Editing a minibinder against a DUF6314 domain-containing protein

The target is a DUF6314 domain-containing protein from Rhodobacterales: MPDLEEFVGDWTLTREIRDAYAGQNARFDGRACFSPGDGGLMYVERGVLCLPGQAPMTAERQYLWRQGPGGVEVFFNDGRFFHAIGPGDRPEAMHDCAPDRYHVRYDFAQWPRWTSVWQVSGPRKDYVMRSDFAPAG

The starting binder is a 69-residue minibinder: MTVGVSVSVEFDPYPLREDIREAVRALRRRARAERLPRTAPVVVEFRYDNGSTLTLRAPSLDALERWAR

Co-folded model of the target and the binder:
Amino acid sequence: MPDLEEFVGDWTLTREIRDAYAGQNARFDGRACFSPGDGGLMYVERGVLCLPGQAPMTAERQYLWRQGPGGVEVFFNDGRFFHAIGPGDRPEAMHDCAPDRYHVRYDFAQWPRWTSVWQVSGPRKDYVMRSDFAPAG
Amino acid sequence: MTVGVSVSVEFDPYPLREDIREAVRALRRRARAERLPRTAPVVVEFRYDNGSTLTLRAPSLDALERWAR
């Protein structure tokens, strides 16, 4: 896993969502930015979320990334813990939110290109979301 | 003018269809009360139970309704 400082800057972000519960696939094309703030990096993503045959929507979300003792820690905007990203090229994490389960896999082996894959399941959720990051020009 | 609402829902990294339906219901109530056209651009702020937010923007209420089907 890269040092937290190596994430600073702008990234292109593409995302594919395979939603088995809703029976649909979605795509997202946009940008992500890591900038210093709040004792770490402020993460902001913004882009266009698309379904086939539908008008696209713009979507925006934020997190906080901070260096912790065992790896990089990701937080929601109010400071509540989300998950931690451990060492190595392909760290994994779980986020407990019963009855739903959220599992994320990161892949940094092709740095500065990197990916995340969320696998989410629950009574009303069943989807996989892959995100691909590359440095923006 | 953009027509906006905030809705409180359970956290998810991906905007769920059911949460979008809740936003559509809230937007329809507001648009009726203020006599706003269904062609006006709309914005939805999801406020999650963990304190995080997600903002969605659609070109119209009709477009958002179709997304939620």

All structures here are computed, and every statement about binding is a prediction drawn from a modeled interface, not a measurement.

The binder's N50, in a loop, packs against target F76 and makes a backbone hydrogen bond to target R80. What does the edit N50R do?

Result: It is predicted to strengthen binding greatly and is carried forward. R50 itself only grazes target D78, but binder F11, P13 and Y14 gain packing against target Y63, W118 and D19, respectively, while some hydrogen bonds disappear. The benefit probably comes from a resettling of the whole binder.

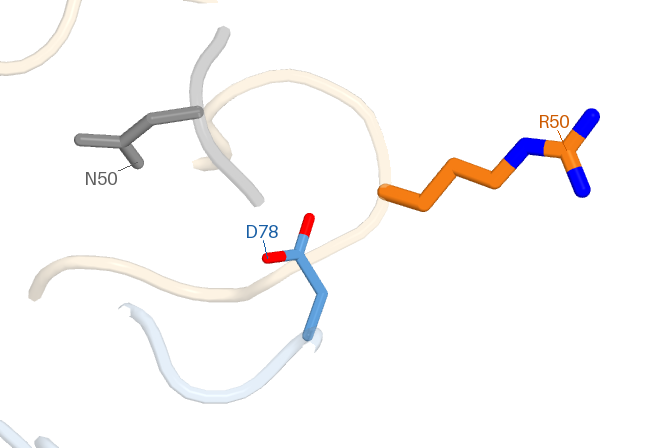
N50R near target D78, with the old binder laid onto the new pose, the old side chain gray, the new one orange and target residues blue. These views use one predicted model apiece and draw its polar contacts as dashes; the discussion ignores those that don't recur across predictions.

Binder Y14, a loop residue, lies against target I17, D19 and Y127 and hydrogen-bonds to Q24. How does Y14F, which removes its hydroxyl, compare?

Result: The predicted effect is negative. F14 keeps I17 and Y127 and reaches target A26, L49 and M129, but leaves D19 and Q24. Binder P15 loses its packing on L49, so the ring may be shifting at its neighbor's expense.

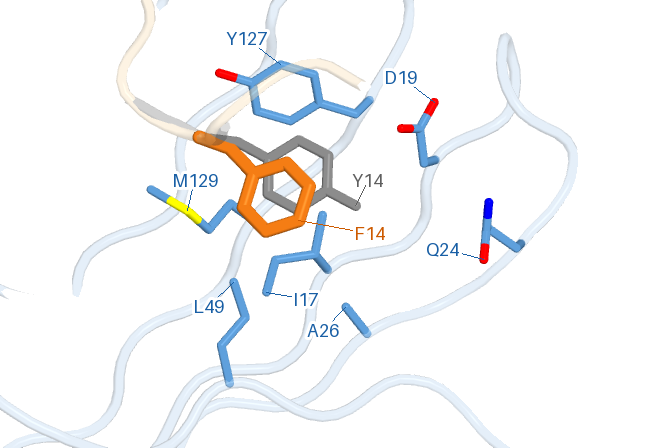
Y14F with target I17, D19, Q24, A26, L49, Y127 and M129.

In the binder's second helix, W67 covers target L49, C50, L51, Q54 and M57 and hydrogen-bonds to the backbone of A55. What follows from W67M?

Result: This edit is predicted to impair binding severely. M67 retains only Q54 and M57. A slim, flexible methionine apparently cannot cover this largely hydrophobic patch as the broad indole does, and it lacks the ring NH that can donate a hydrogen bond.

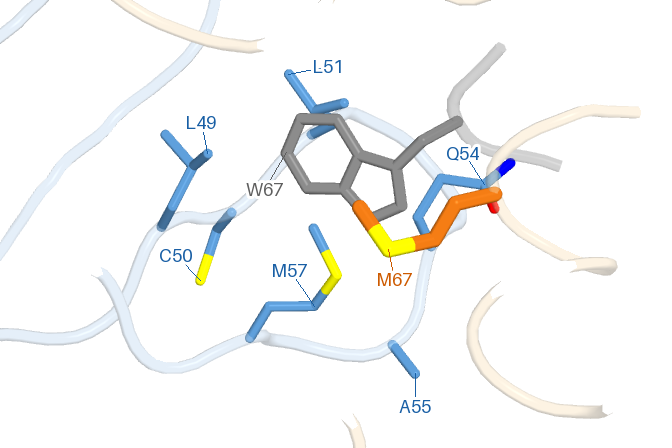
W67M with target L49, C50, L51, Q54, A55 and M57.

L56, on the binder's third strand, rests on target M57 and A59. How does a candidate with L56V fare?

Result: It is predicted to weaken binding. V56 still touches M57 but no longer A59. Valine suits strands well, yet it is probably too short to fill this space.

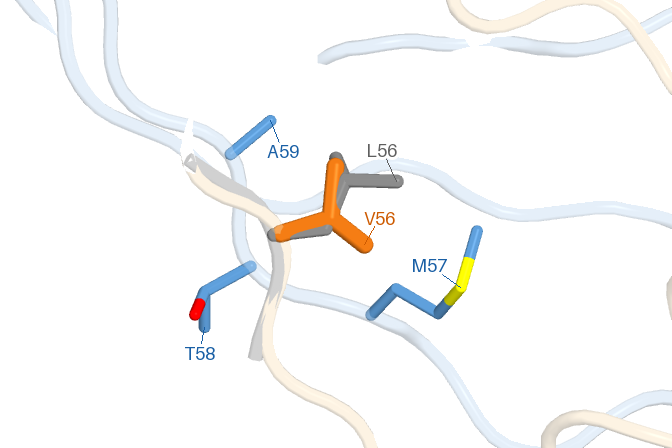
L56V with target M57, T58 and A59.

Next door, binder R57 pairs backbone to backbone with target T58. What is the effect of R57N?

Result: The predicted effect is negative, although N57 preserves the pairing and adds a hydrogen bond to T58. The local contacts do not explain this. One possibility is that asparagine, which is less inclined to form strands, makes the paired edge less stable.

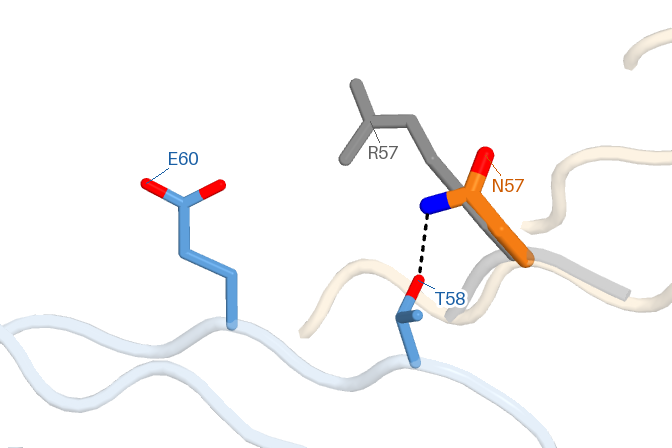
R57N with target T58 and E60.

R17, in the binder's first helix, leans on target A22 and hydrogen-bonds to Q24. What happens when R17E reverses its charge?

Result: The edit is predicted to weaken binding sharply. E17 hardly reaches A22 and loses Q24. Glutamate is shorter and cannot donate hydrogen bonds as arginine does, and its charge may be unwelcome in the region of target D19.

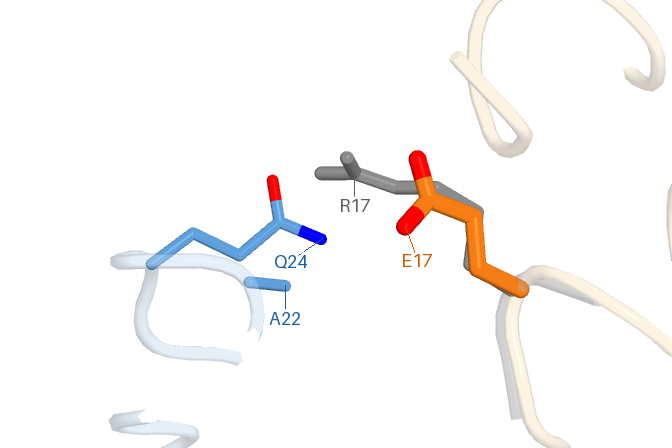
R17E with target A22 and Q24.

F46, on the binder's second strand, has no lasting contact with the target. Does F46L change anything?

Result: The predicted effect is strongly negative. L46 makes no lasting contact either, but binder T53 loses a backbone hydrogen bond to target R61. The phenylalanine plausibly supports the binder's own fold, holding the third strand where it can meet the target.

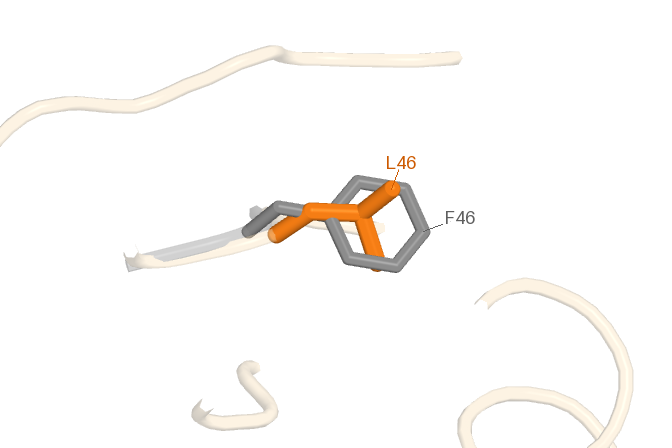
F46L, with no target residue close enough to be drawn.

At the start of the third strand, binder S52 makes a backbone hydrogen bond to target N77. What comes of S52G?

Result: It is predicted to improve binding, and this candidate becomes the best design so far. G52 bonds to target D78 instead. Binder Y48 gives up its contacts with target R80 and regains a hydrogen bond to R61, while binder D49 recovers its backbone bond to R80. Glycine allows backbone angles that serine disfavors, which may help this turn fit the target loop.

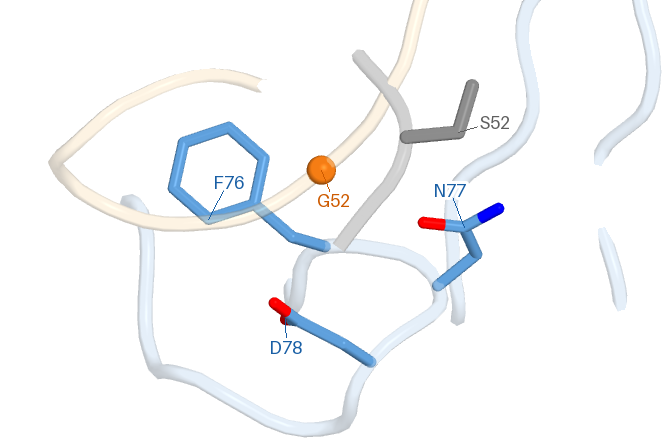
S52G with target F76, N77 and D78, the old binder laid onto the new pose.

The binder's loop residue P13 sits against target Y102, W118 and M129, with a backbone hydrogen bond to R61. How does P13L perform?

Result: The predicted effect is positive, and the edit is kept alongside N50R and S52G. L13 holds those contacts and adds packing and a backbone hydrogen bond with target Y127. Binder F11 also gains target H95, C97 and K125. Leucine likely fills this aromatic pocket better, and replacing proline frees a backbone NH for bonding.

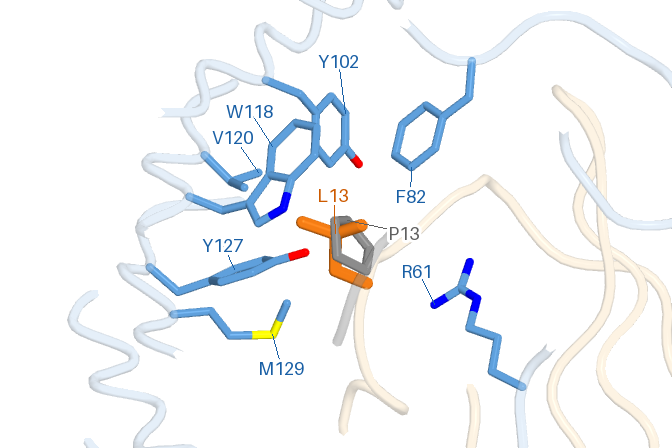
P13L with target R61, F82, Y102, W118, V120, Y127 and M129.

In the best design so far, binder Y14 packs on target I17, D19 and Y127, and its hydrogen bond goes to D19. What does Y14V do?

Result: Predicted binding is essentially unchanged, so Y14 stays. V14 keeps I17 and Y127 while losing D19. Neither the ring nor the hydroxyl seems essential here, so loss of the hydroxyl alone is a doubtful explanation for the Y14F outcome.

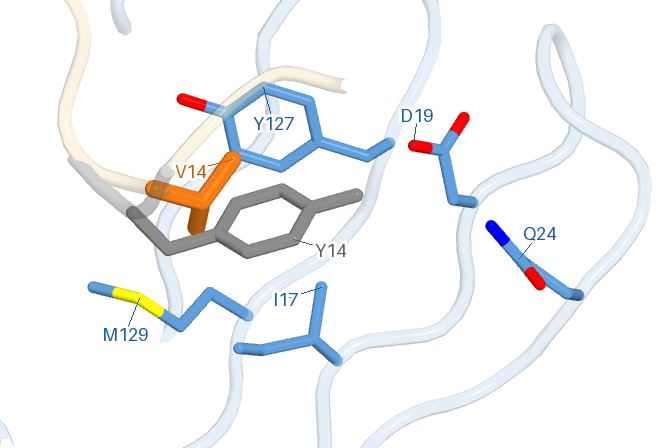
Y14V with target I17, D19, Q24, Y127 and M129.

R66, in the binder's second helix, only brushes target Q54. What if R66G removes its side chain?

Result: The predicted effect is neutral, and the edit is not kept. G66 is just as marginally in touch with Q54. Glycine usually destabilizes helices, but that may matter little so close to the chain's end.

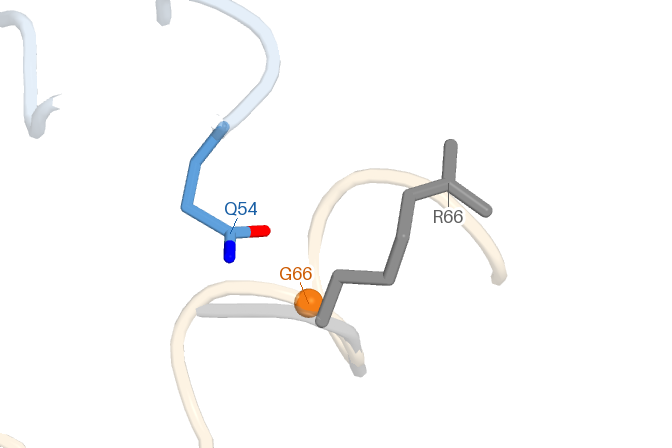
R66G with target Q54.

Binder G51, where the turn enters the third strand, makes slight contact with target F76, D78 and R80. How does the much larger side chain of G51Y fare?

Result: It is predicted to impair binding. Y51 packs on F76 and R80 and hydrogen-bonds to D78 and R80. However, binder F11 loses target H95 and C97, binder D49 loses its bond to R80, and binder R50 comes close to the similarly charged R80. The ring appears to win its contacts by displacing more useful ones.

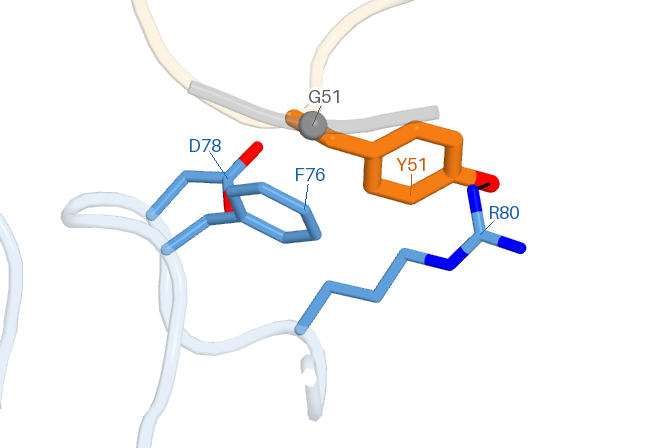
G51Y with target F76, D78 and R80.

Binder Y14 still lies on target I17 and Y127 and bonds to D19. What is the outcome of Y14L?

Result: Binding is predicted to stay about the same, and tyrosine remains. Like valine, L14 retains I17 and Y127 without D19, suggesting that modest hydrophobic packing suffices. Phenylalanine was tested before S52G and P13L, so its penalty may reflect either its shifted ring or that earlier setting.

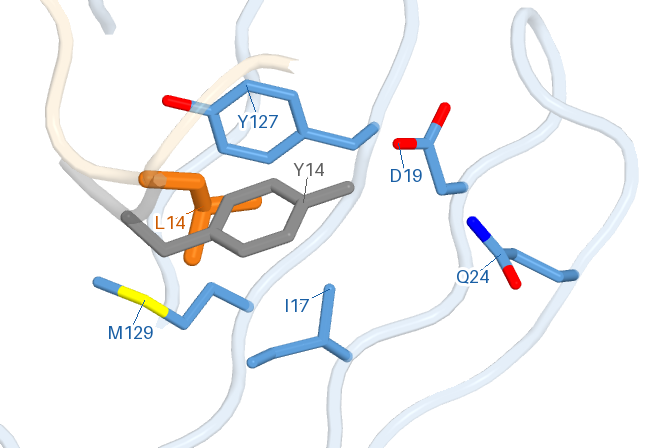
Y14L with target I17, D19, Q24, Y127 and M129.

P59, in the binder loop after the third strand, skims target A55 and P56. What does P59R bring?

Result: No real change is predicted, and P59 is retained. R59 only skims A55, so the longer, charged side chain seems to find no partner at this rim of the interface.

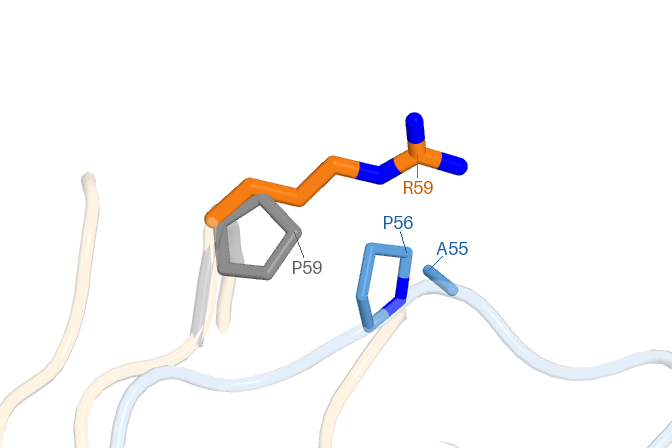
P59R with target A55 and P56.

E18, in the binder's first helix, has no persistent target contact. Does shortening it with E18D matter?

Result: The predicted effect is neutral, and the edit is set aside. D18 keeps the charge and likewise makes no persistent contact, which probably leaves the interface as it was.

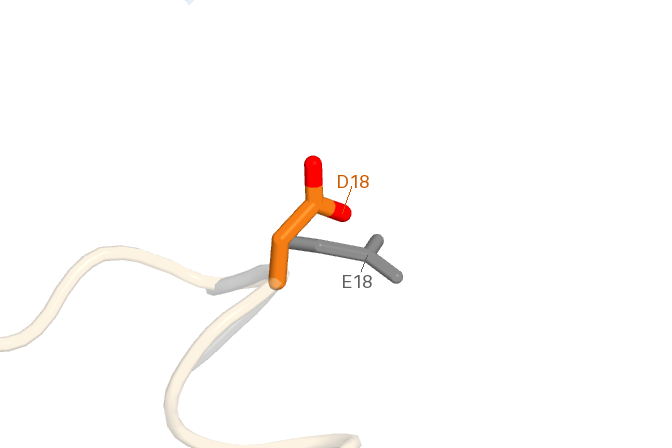
E18D, with no target residue near enough to be shown.

L61, in the binder's second helix, also makes no stable contact with the target. How does L61F compare?

Result: Predicted binding holds level, so L61 stays. F61 does not engage the target, and the binder appears to accommodate the larger hydrophobic group.

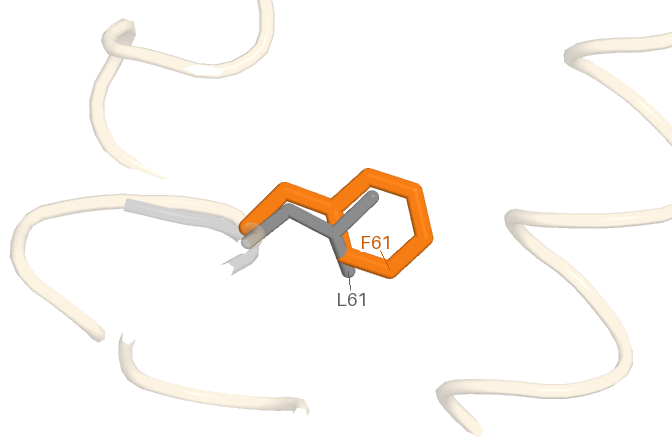
L61F, with no target residue within drawing range.

G4, on the binder's first strand, lies clear of the target. What happens with G4R?

Result: The edit is predicted to leave binding much as it is and is not adopted. R4 forms no lasting contact, presumably because it is too far from the interface for its charge to count.

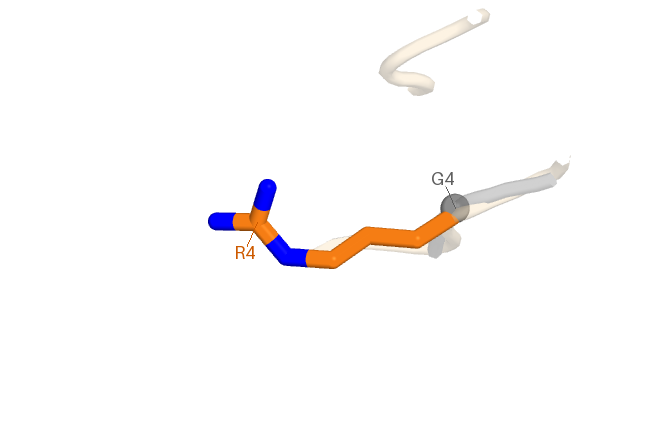
G4R, with no target residue close enough to appear.

The binder's loop residue D49 makes a backbone hydrogen bond to target R80. What follows when D49A removes its charge?

Result: The predicted effect is neutral, and D49 is kept. A49 makes the same bond, which needs no carboxylate. Binder D12 and T53 lose hydrogen bonds to target Y102 and N77, respectively, at no evident cost.

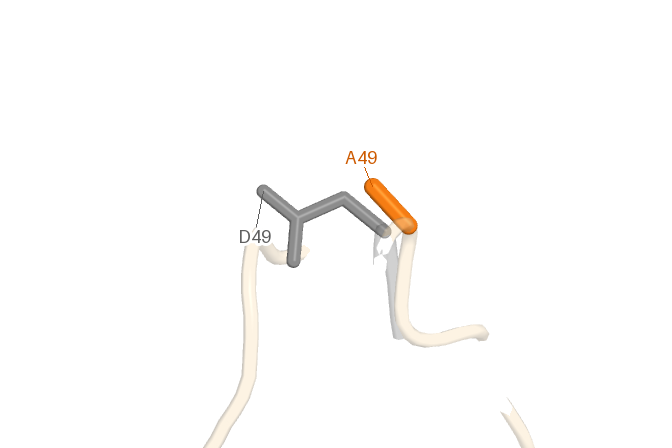
D49A, with no target residue drawn nearby.

The best design overall carries P13L, N50R and S52G. It has a confidently modeled interface and is predicted to bind far more strongly than the starting design. Its sequence is: MTVGVSVSVEFDLYPLREDIREAVRALRRRARAERLPRTAPVVVEFRYDRGGTLTLRAPSLDALERWAR

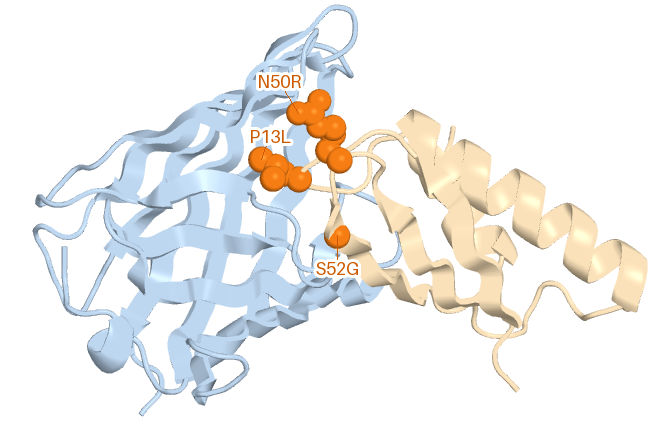
The final complex, with the target pale blue, the binder pale orange and the side chains that differ from the start as orange spheres.

The predictions favor a binder whose loop at positions 11 to 16 fills the target's aromatic surface. Binder F11 lies against target F76, F82, H95, C97 and Y102, and binder D12 forms a salt bridge with target K125, though neither binder residue was varied. Leucine is preferred to proline at 13, against target Y102, W118, Y127 and M129. Position 14 accepts tyrosine, valine or leucine, and just past the loop, arginine at 17 reaches target Q24.

They also favor the binder's third strand pairing with target T58 and E60, with leucine at 56 and arginine at 57. The preceding turn does best with glycines at 51 and 52 and arginine at 50, which in the final model touches target C97 and the backbone of D96. Tryptophan at 67 covers the target patch around L49, L51 and M57, and phenylalanine at 46 likely supports the fold.

The predictions disfavor the smaller side chains tried at binder positions 46, 56, 57 and 67, a negative charge at 17, bulk at 51 and, in the setting tested, phenylalanine at 14. The edits tried at 4, 18, 49, 59, 61 and 66 make little predicted difference.